# Changing a minibinder against a Hymenobacter STAS/SEC14 domain-containing protein

Target, a STAS/SEC14 domain-containing protein from Hymenobacter: MSTPTSALLLHNMAGQVIADPAGFLRLNWSTHARTFGETCAMFTTAAAALQRYGWERILVNQLSMRPFTPQEQQWISTVWLPYAVKESHYRFGAVVVASNLLTRLATSYITTSTPELPLRYRSFDREETAISWLLMQSS

Starting minibinder: MNEFNEQKKRLFSEFLQNVYDDDKKRGRHDDKKLKEVFEYYKKKISEAKSYRELFKFFEEFLRYLDQ

Modelled complex:
């Protein structure tokens, strides 16, 4: 007899993908250097989990994150994001942003490169407010 | 809406190559085996029949690299 708990779906040098029992995924980016493949694995795991669970929401924690490289930005915007929206029904993204300017610019590039997708994406400086916003969203 | 076509196959193949090149230079896997697995998934991507198949094969390669 236990309370619902988070489930760890992936843990690599890029970070963790966690299923939160409140009905959203957590992408927690680490401070560590990462490979391109490790970045891609974070995202492909997330898309698969959204589809498997029938979920629409991702909370992204970038507080400690090293900025996305141009190669990562290009892959995310041209491959992952269109797929996640179309096939995994990704609809609502909340990001807890780093104060680091380069990280903010890299993330902004990705979201501004795909303005036609039916995705609501918003930045926050605190996790609590990001979660509140994320849970209030409905299609 | 995103469309499945030959252009999407080429895009996935290019990124598969990028992931392979990055992993190879880090020396985390046997070079011969890594190339065999890479060539296998490159072929599977070229033969894919849907957007979901493209993504599945790409993800399977990533899972191999994570071993």
């Amino acid at each position: 007899m236990s309370t619902p708990t988070s489930a760890l779906l992936l843990h690599n040098m890029a970070g963790q993908v966690i299923a939160d029992p409140a009905g959203f995924l957590r992408l927690n980016w680490s401070t560590h250097a990462r490979t391109f493949g490790e970045t891609c694995a974070m995202f492909t795991t997330a898309a698969a989990a959204l589809q498997r669970y029938g979920w629409e929401r991702i909370l992204v924690n970038q507080l400690s994150m090293r900025p996305f490289t141009p190669q990562e930005q290009q892959w995310i915007s041209t491959v992952w994001l269109p797929y996640a929206v179309k096939e995994s029904h990704y609809r609502f993204g909340a990001v807890v942003v780093a104060s680091n300017l380069l990280t903010r610019l890299a993330t902004s590039y990705i979201t501004t490169s795909t303005p036609e997708l039916p995705l609501r994406y918003r930045s926050f400086d605190r996790e609590e407010t990001a979660i509140s916003w994320l849970l209030m969203q409905s299609s | 809406m995103n469309e499945f076509n030959e252009q999407k196959k080429r895009l996935f193949s290019e990124f598969l190559q990028n992931v392979y090149d990055d992993d190879k230079k880090r020396g985390r896997h046997d070079d011969k085996k890594l190339k065999e697995v890479f060539e296998y998934y490159k072929k599977k991507i070229s033969e894919a029949k849907s957007y979901r198949e493209l993504f599945k094969f790409f993800e399977e390669f990533l899972r191999y690299l994570d071993q």

All structures here were modeled, and every effect on binding is a prediction rather than a measurement.

## R28I/E59G/L62Y

The binder's loop residue R28 formed a salt bridge with target E38. In helix 3, E59 touched target T44, and L62 lay against target G37, C40 and T44. Changing all three was predicted to diminish binding sharply. The mutant had no reliable docking position, and no single change could be blamed. The starting design remained the incumbent.

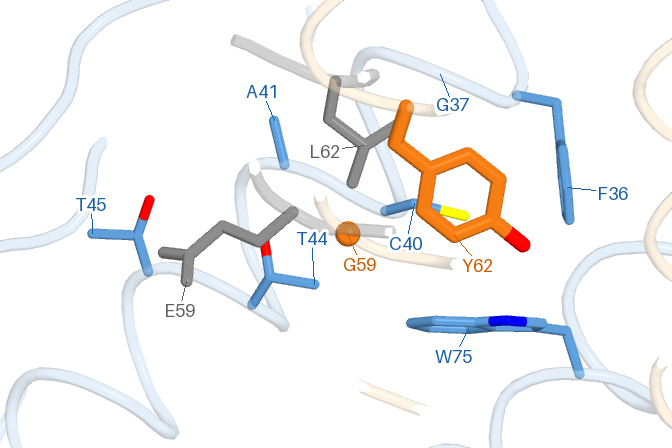
L62Y and E59G near target G37, C40 and T44, with old side chains gray, new ones orange and target residues blue. In every panel, a dashed line is a polar contact in that particular model; only those that persist from model to model count as bonds in the text.

## L11R

L11, in the binder's helix 1, rested on target T78 and V79. With arginine there, the mutant was expected to be a much weaker binder, and its placement became uncertain. This design may have relied on the leucine's nonpolar contact, which a flexible, charged side chain would replace poorly.

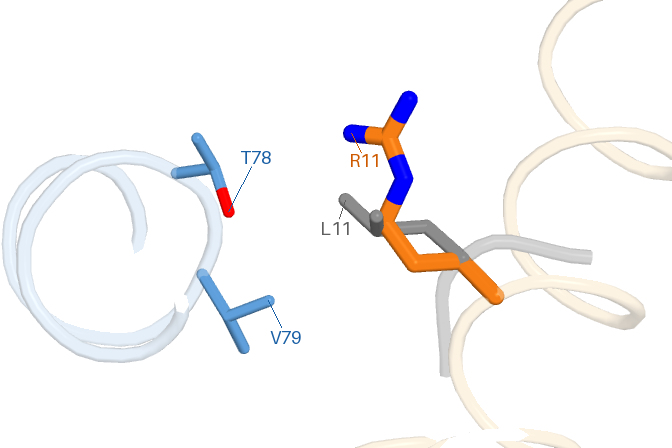
L11R beside target T78 and V79.

## F15M/R28V/F58Y

Binder F15 touched target F36, Q74, W75 and V79, R28 paired with target E38, and F58 met target C40 and W75. The mutant came out about level in the prediction, so the incumbent stayed. It docked differently, with M15 on target C40, A41 and T44, Y58 against target T44 and hydrogen-bonded to T45, and V28 making no lasting contact. The tie therefore said little about each change in the original orientation.

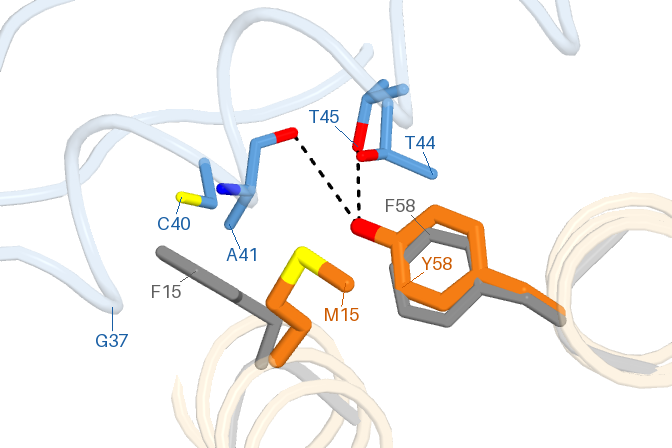
F15M and F58Y near target C40, A41, T44 and T45, with the old binder overlaid on the new pose.

## Y51V

Y51, in the binder's helix 3, leaned on target Y83 and E87. Valine was predicted to boost binding, and this mutant became the incumbent. V51 touched only Y83. Binder F55 gained target V79 and R63 reached target L10, while L11 and F15 lost some contacts and D66 came near the like-charged target E38. Removing the large ring may have let helix 3 settle more favorably.

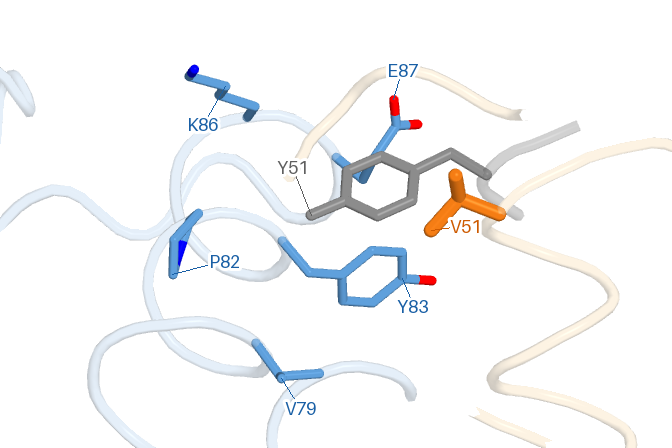
Y51V near target Y83 and E87.

## D22E

D22, in the binder's helix 1, now only grazed target T35. The glutamate mutant came out ahead in the prediction and was carried forward. E22 lay against target F36 and hydrogen-bonded to the backbone of F36 and G37, while binder V19 gained contact with both. The extra methylene probably brought the carboxylate within reach of the start of this target helix, where free backbone NH groups welcome a negative charge.

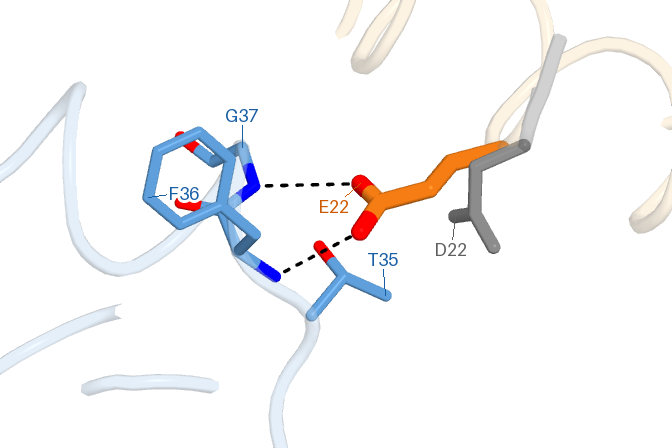
D22E beside target T35, F36 and G37.

## F12Y

Binder F12 rested on target V79. With tyrosine in its place, the mutant was expected to be a far weaker binder. Y12 still touched V79, but binder R52 lost its contact with target Y83 and its hydrogen bond to the target E87 backbone. The hydroxyl may have been awkward to accommodate, though the local contacts did not explain so large a drop.

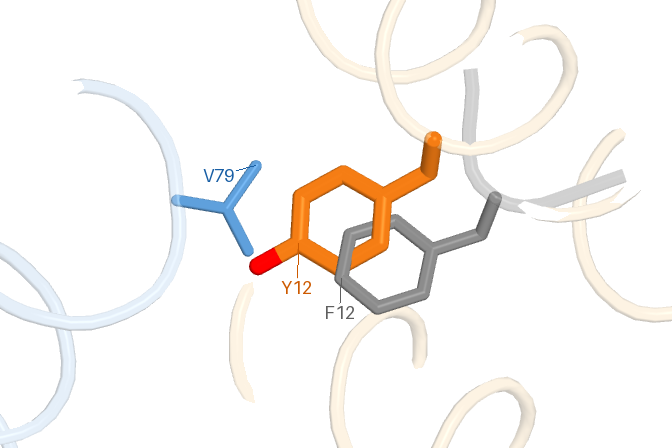
F12Y beside target V79.

## L62I

Binder L62 covered target G37, C40 and A41. The switch to isoleucine fell far behind in the prediction. I62 kept C40 and A41 but lost G37, and binder R26 lost its salt bridge to target E38. Isoleucine branches closer to the backbone, and with these neighbors its shape may have shifted the fit of helix 3.

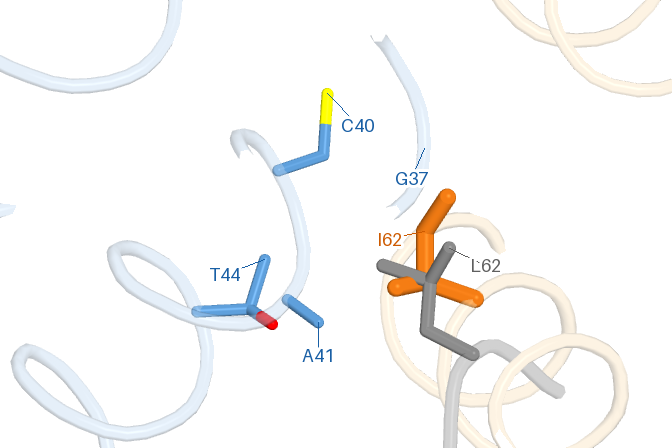
L62I near target G37, C40, A41 and T44.

## F15V

In the incumbent, binder F15 sat against target W75 and V79. Valine was predicted to diminish binding. The binder shifted, placing V15 on target F36 and C40, and binder E22 lost its backbone hydrogen bond to F36. Valine was probably too short to fill the ring's space in the earlier orientation.

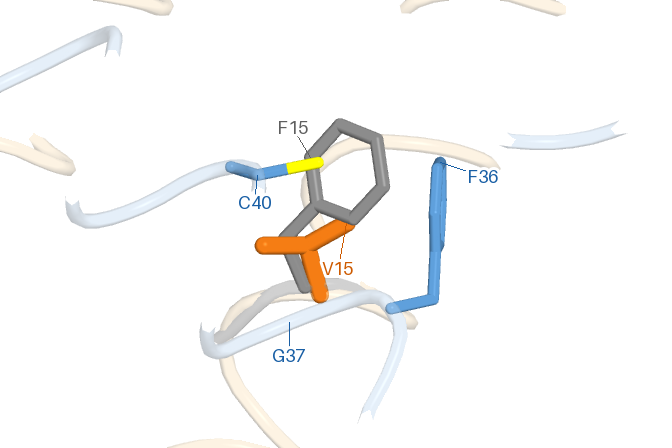
F15V near target F36, G37 and C40, with the old binder overlaid on the new pose.

## F55W

F55, in the binder's helix 3, nestled among target T44, V79, W80 and Y83. The tryptophan mutant was expected to be a much weaker binder. W55 kept all four partners and added target A47, but binder V51 and R52 lost target Y83, and R52 lost its backbone hydrogen bond to target E87. The larger ring may have wedged that end of the helix away.

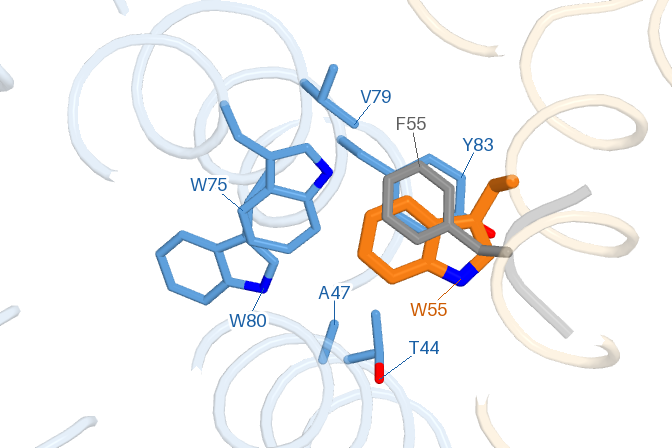
F55W among target T44, A47, V79, W80 and Y83.

## R52S

Binder R52 touched target Y83 and held target E87 through both a salt bridge and a backbone hydrogen bond. Serine came out far behind in the prediction. S52 hydrogen-bonded to E87 but lost the charge pairing and the Y83 contact, suggesting that arginine's length and positive charge mattered here.

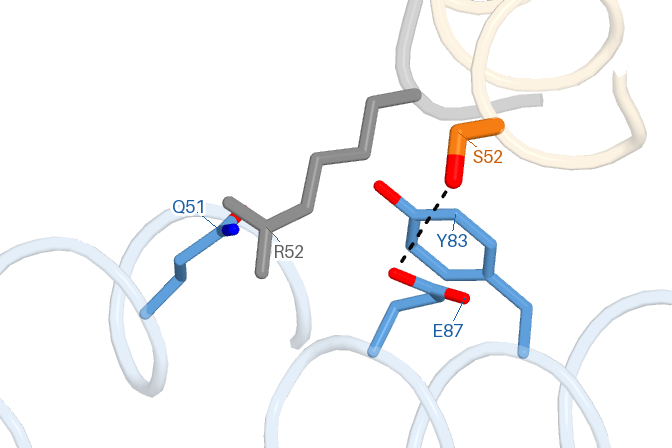
R52S near target Y83 and E87.

## E59I

Binder E59 lay against target T44. Placing isoleucine there was predicted to diminish binding greatly, and the model found no dependable arrangement for the complex. A bulky branch near the backbone might have crowded T44, but there were no trustworthy contacts to confirm this.

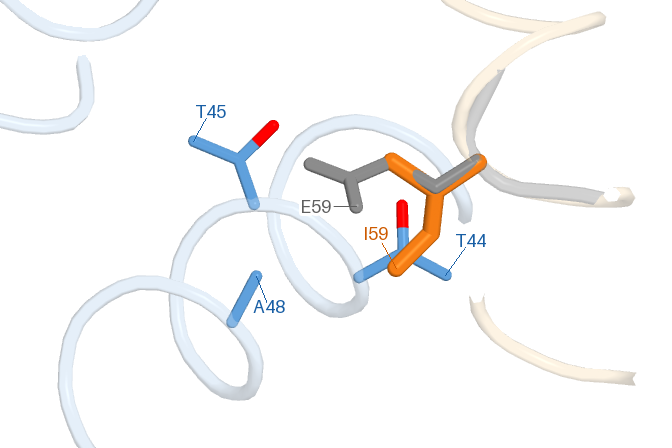
E59I near target T44, T45 and A48, with the mutant overlaid on the earlier design's pose.

## E22F

Binder E22 touched target F36 and bonded to the backbone of F36 and G37. With phenylalanine, the mutant was expected to be a far weaker binder. Its docking was uncertain. The ring could not replace the carboxylate's hydrogen bonds, which was the likely cost.

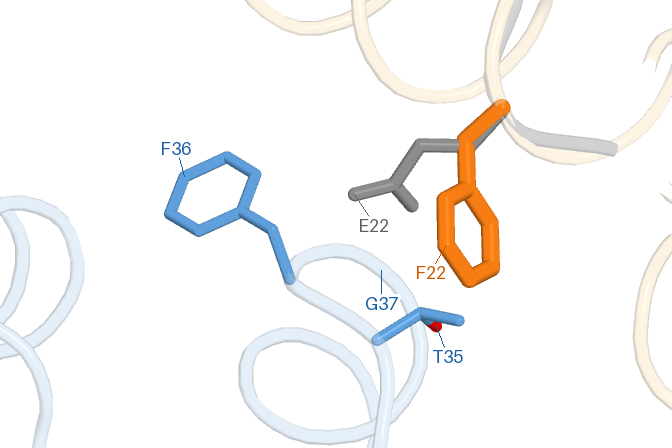
E22F near target T35, F36 and G37, with the mutant overlaid on the earlier design's pose.

## R63A

R63, in the binder's helix 3, touched target L10 and hydrogen-bonded to target T45 and the L9 backbone. The alanine mutant came out behind in the prediction. A63 made no steady contact with the target, so those interactions were apparently lost without compensation.

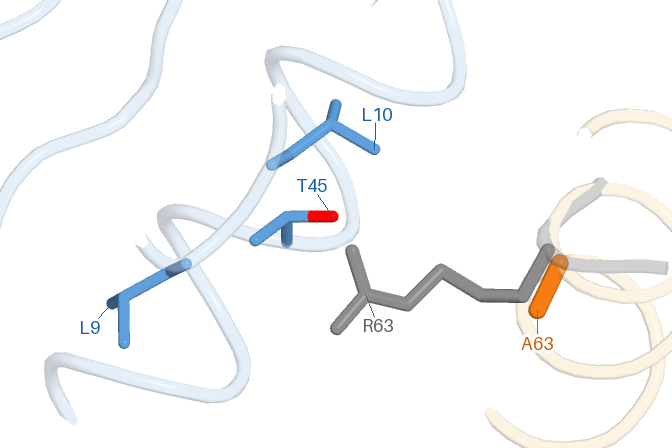
R63A near target L9, L10 and T45.

## N2S/R63A

N2, in the binder's opening loop, touched target K86, while R63 reached target L9, L10 and T45. Together these changes were predicted to diminish binding. S2 kept the K86 contact, and A63 again had no stable partner. The outcome resembled R63A alone, suggesting that serine did little.

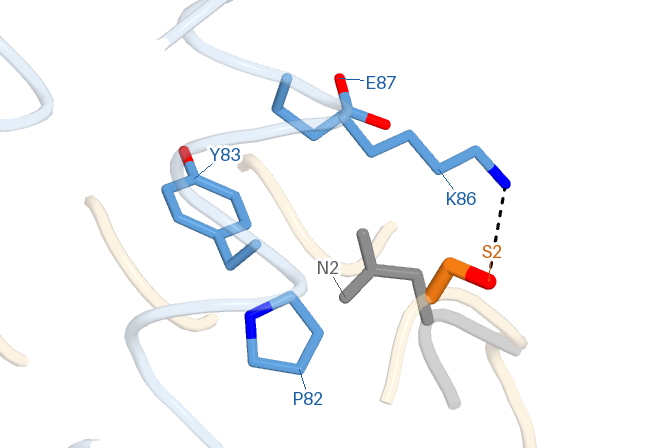
N2S near target P82, Y83, K86 and E87.

## N2S/R26T/S46E

Binder N2 met target K86, and R26 in helix 1 touched target T35 and paired with E38. S46, in helix 2, had no regular target contact. This mutant was expected to be a weaker binder. None of the new residues engaged the target steadily. The lost salt bridge was a plausible cause, though it was not tested separately.

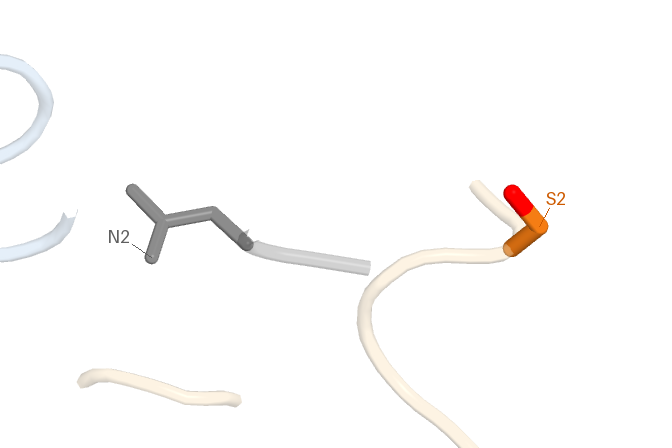
N2S with the old binder overlaid on the new pose and no target residue close enough to draw.

## E3K/Q7E/E22D

Binder E3 and Q7 had no steady target partners, whereas E22 bonded to the backbone of target F36 and G37. The mutant landed far behind in the prediction. K3 and E7 stayed out of contact, D22 only brushed target T35, and binder R26 lost its salt bridge to target E38. This agreed with the earlier benefit of glutamate's reach, although the other changes could have contributed.

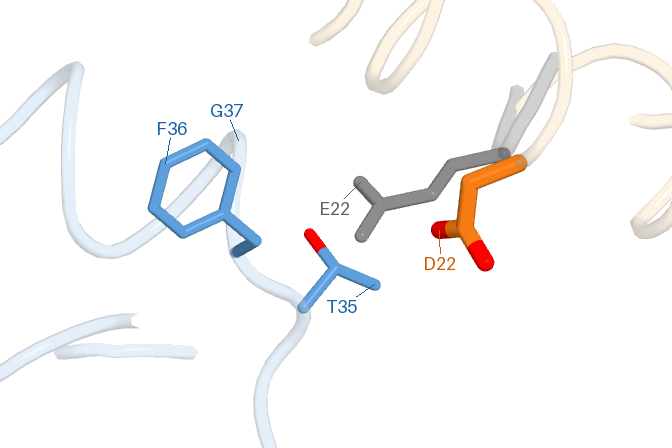
E22D beside target T35, F36 and G37.

## L11R/D66E

By now binder L11 scarcely touched target V79, and D66, late in helix 3, sat near the like-charged target E38. The pair was predicted to boost binding and became the incumbent. R11 hydrogen-bonded to target T78. E66 touched and hydrogen-bonded to target N12, though it remained near E38.

L11R alone had fared very badly in the starting design. Since the leucine had subsequently lost most of its contact, replacing it may have cost less, but neither change could be credited alone.

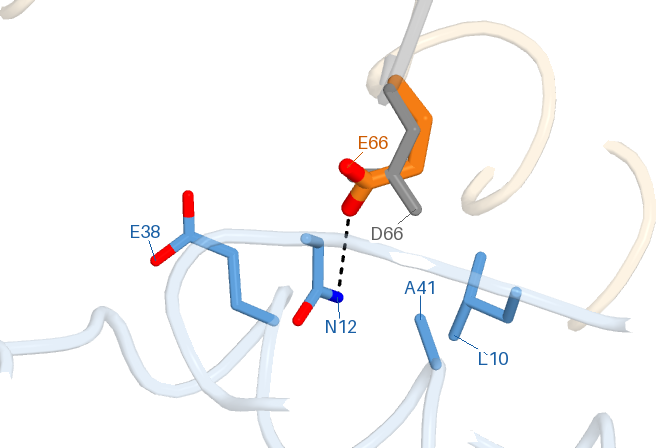
D66E near target L10, N12, E38 and A41.

## E59A/L62I/R63A

Binder E59 touched target T44, L62 covered target G37, C40 and A41, and R63 reached target L9, L10 and T45. The triple mutant was expected to be a stronger binder, and all three changes were kept. A59 retained T44, I62 retained C40 and A41, and A63 had no steady contact. Binder F15 and N18 gained target F36 and F55 gained target A47, while V51 and R52 lost target Y83.

L62I and R63A had each been unfavorable alone. Trimming positions 59 and 63 together may have let the helix accommodate isoleucine, or the changes at 11 and 66 may have altered the setting. The contacts did not settle this.

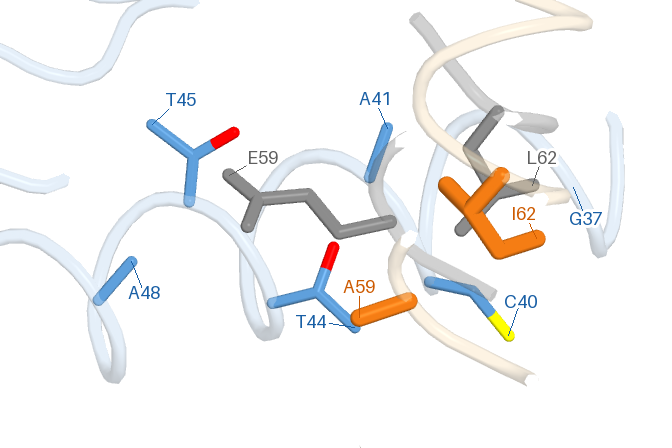
L62I and E59A near target C40, A41 and T44.

## F12W

Binder F12 still rested on target V79. Tryptophan left predicted binding essentially unchanged, and the incumbent stayed. W12 kept V79, while binder V51 regained target Y83 and F55 lost V79. Tolerance of this larger ring suggested that tyrosine's problem had not been size alone, although the surrounding sequence had also changed.

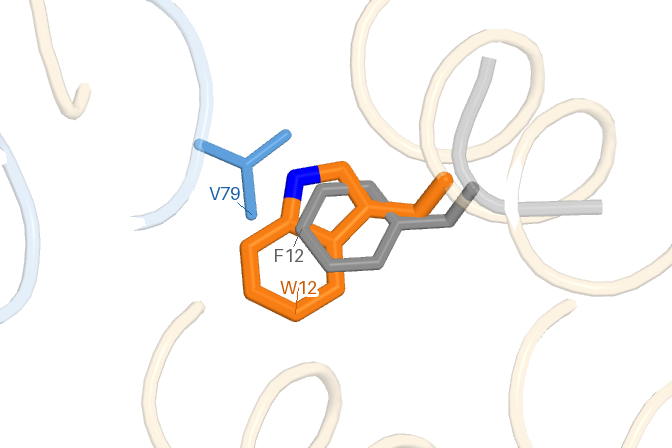
F12W beside target V79.

## What the predictions favor

The best design carried L11R/D22E/Y51V/E59A/L62I/R63A/D66E. It was expected to be a much stronger binder than the starting design, and its interface was modeled with confidence.

Final minibinder: MNEFNEQKKRRFSEFLQNVYDEDKKRGRHDDKKLKEVFEYYKKKISEAKSVRELFKFFAEFIAYLEQ

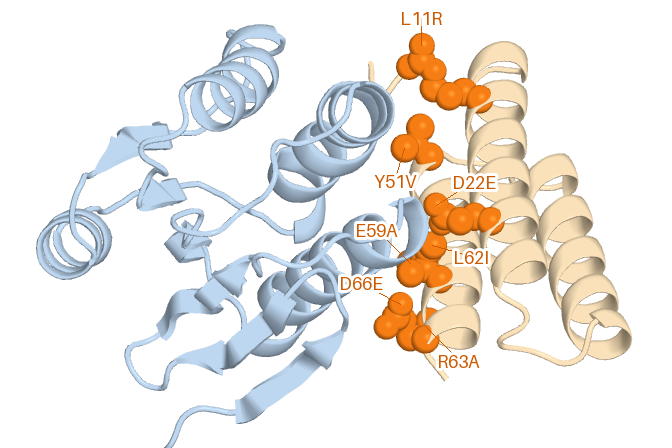
The whole final complex, with the target pale blue, the binder pale orange and side chains that differ from the start as orange spheres.

The predictions favored a nonpolar center built from binder helices 1 and 3. Binder F15 covered target F36, W75 and V79, F55 fitted among target T44, A47, V79, W80 and Y83, and F58 met target C40 and W75. Phenylalanine or tryptophan served at binder position 12, and valine was preferred to tyrosine at 51. Beside target C40, A41 and T44, binder A59 and I62 were favored as a set with A63.

Around that center, the predictions favored long polar side chains. Binder E22 reached the backbone of target F36 and G37, R52 paired with target E87, and R26 paired with target E38. Binder R11 and E66, adopted together, reached target T78 and N12.

The binder changes to avoid in these models were tyrosine at 12, valine at 15, phenylalanine and probably aspartate at 22, serine at 52, tryptophan at 55 and isoleucine at 59. L11R, L62I and R63A were unfavorable alone and favored only in combinations, so each needed judging with the rest of its sequence.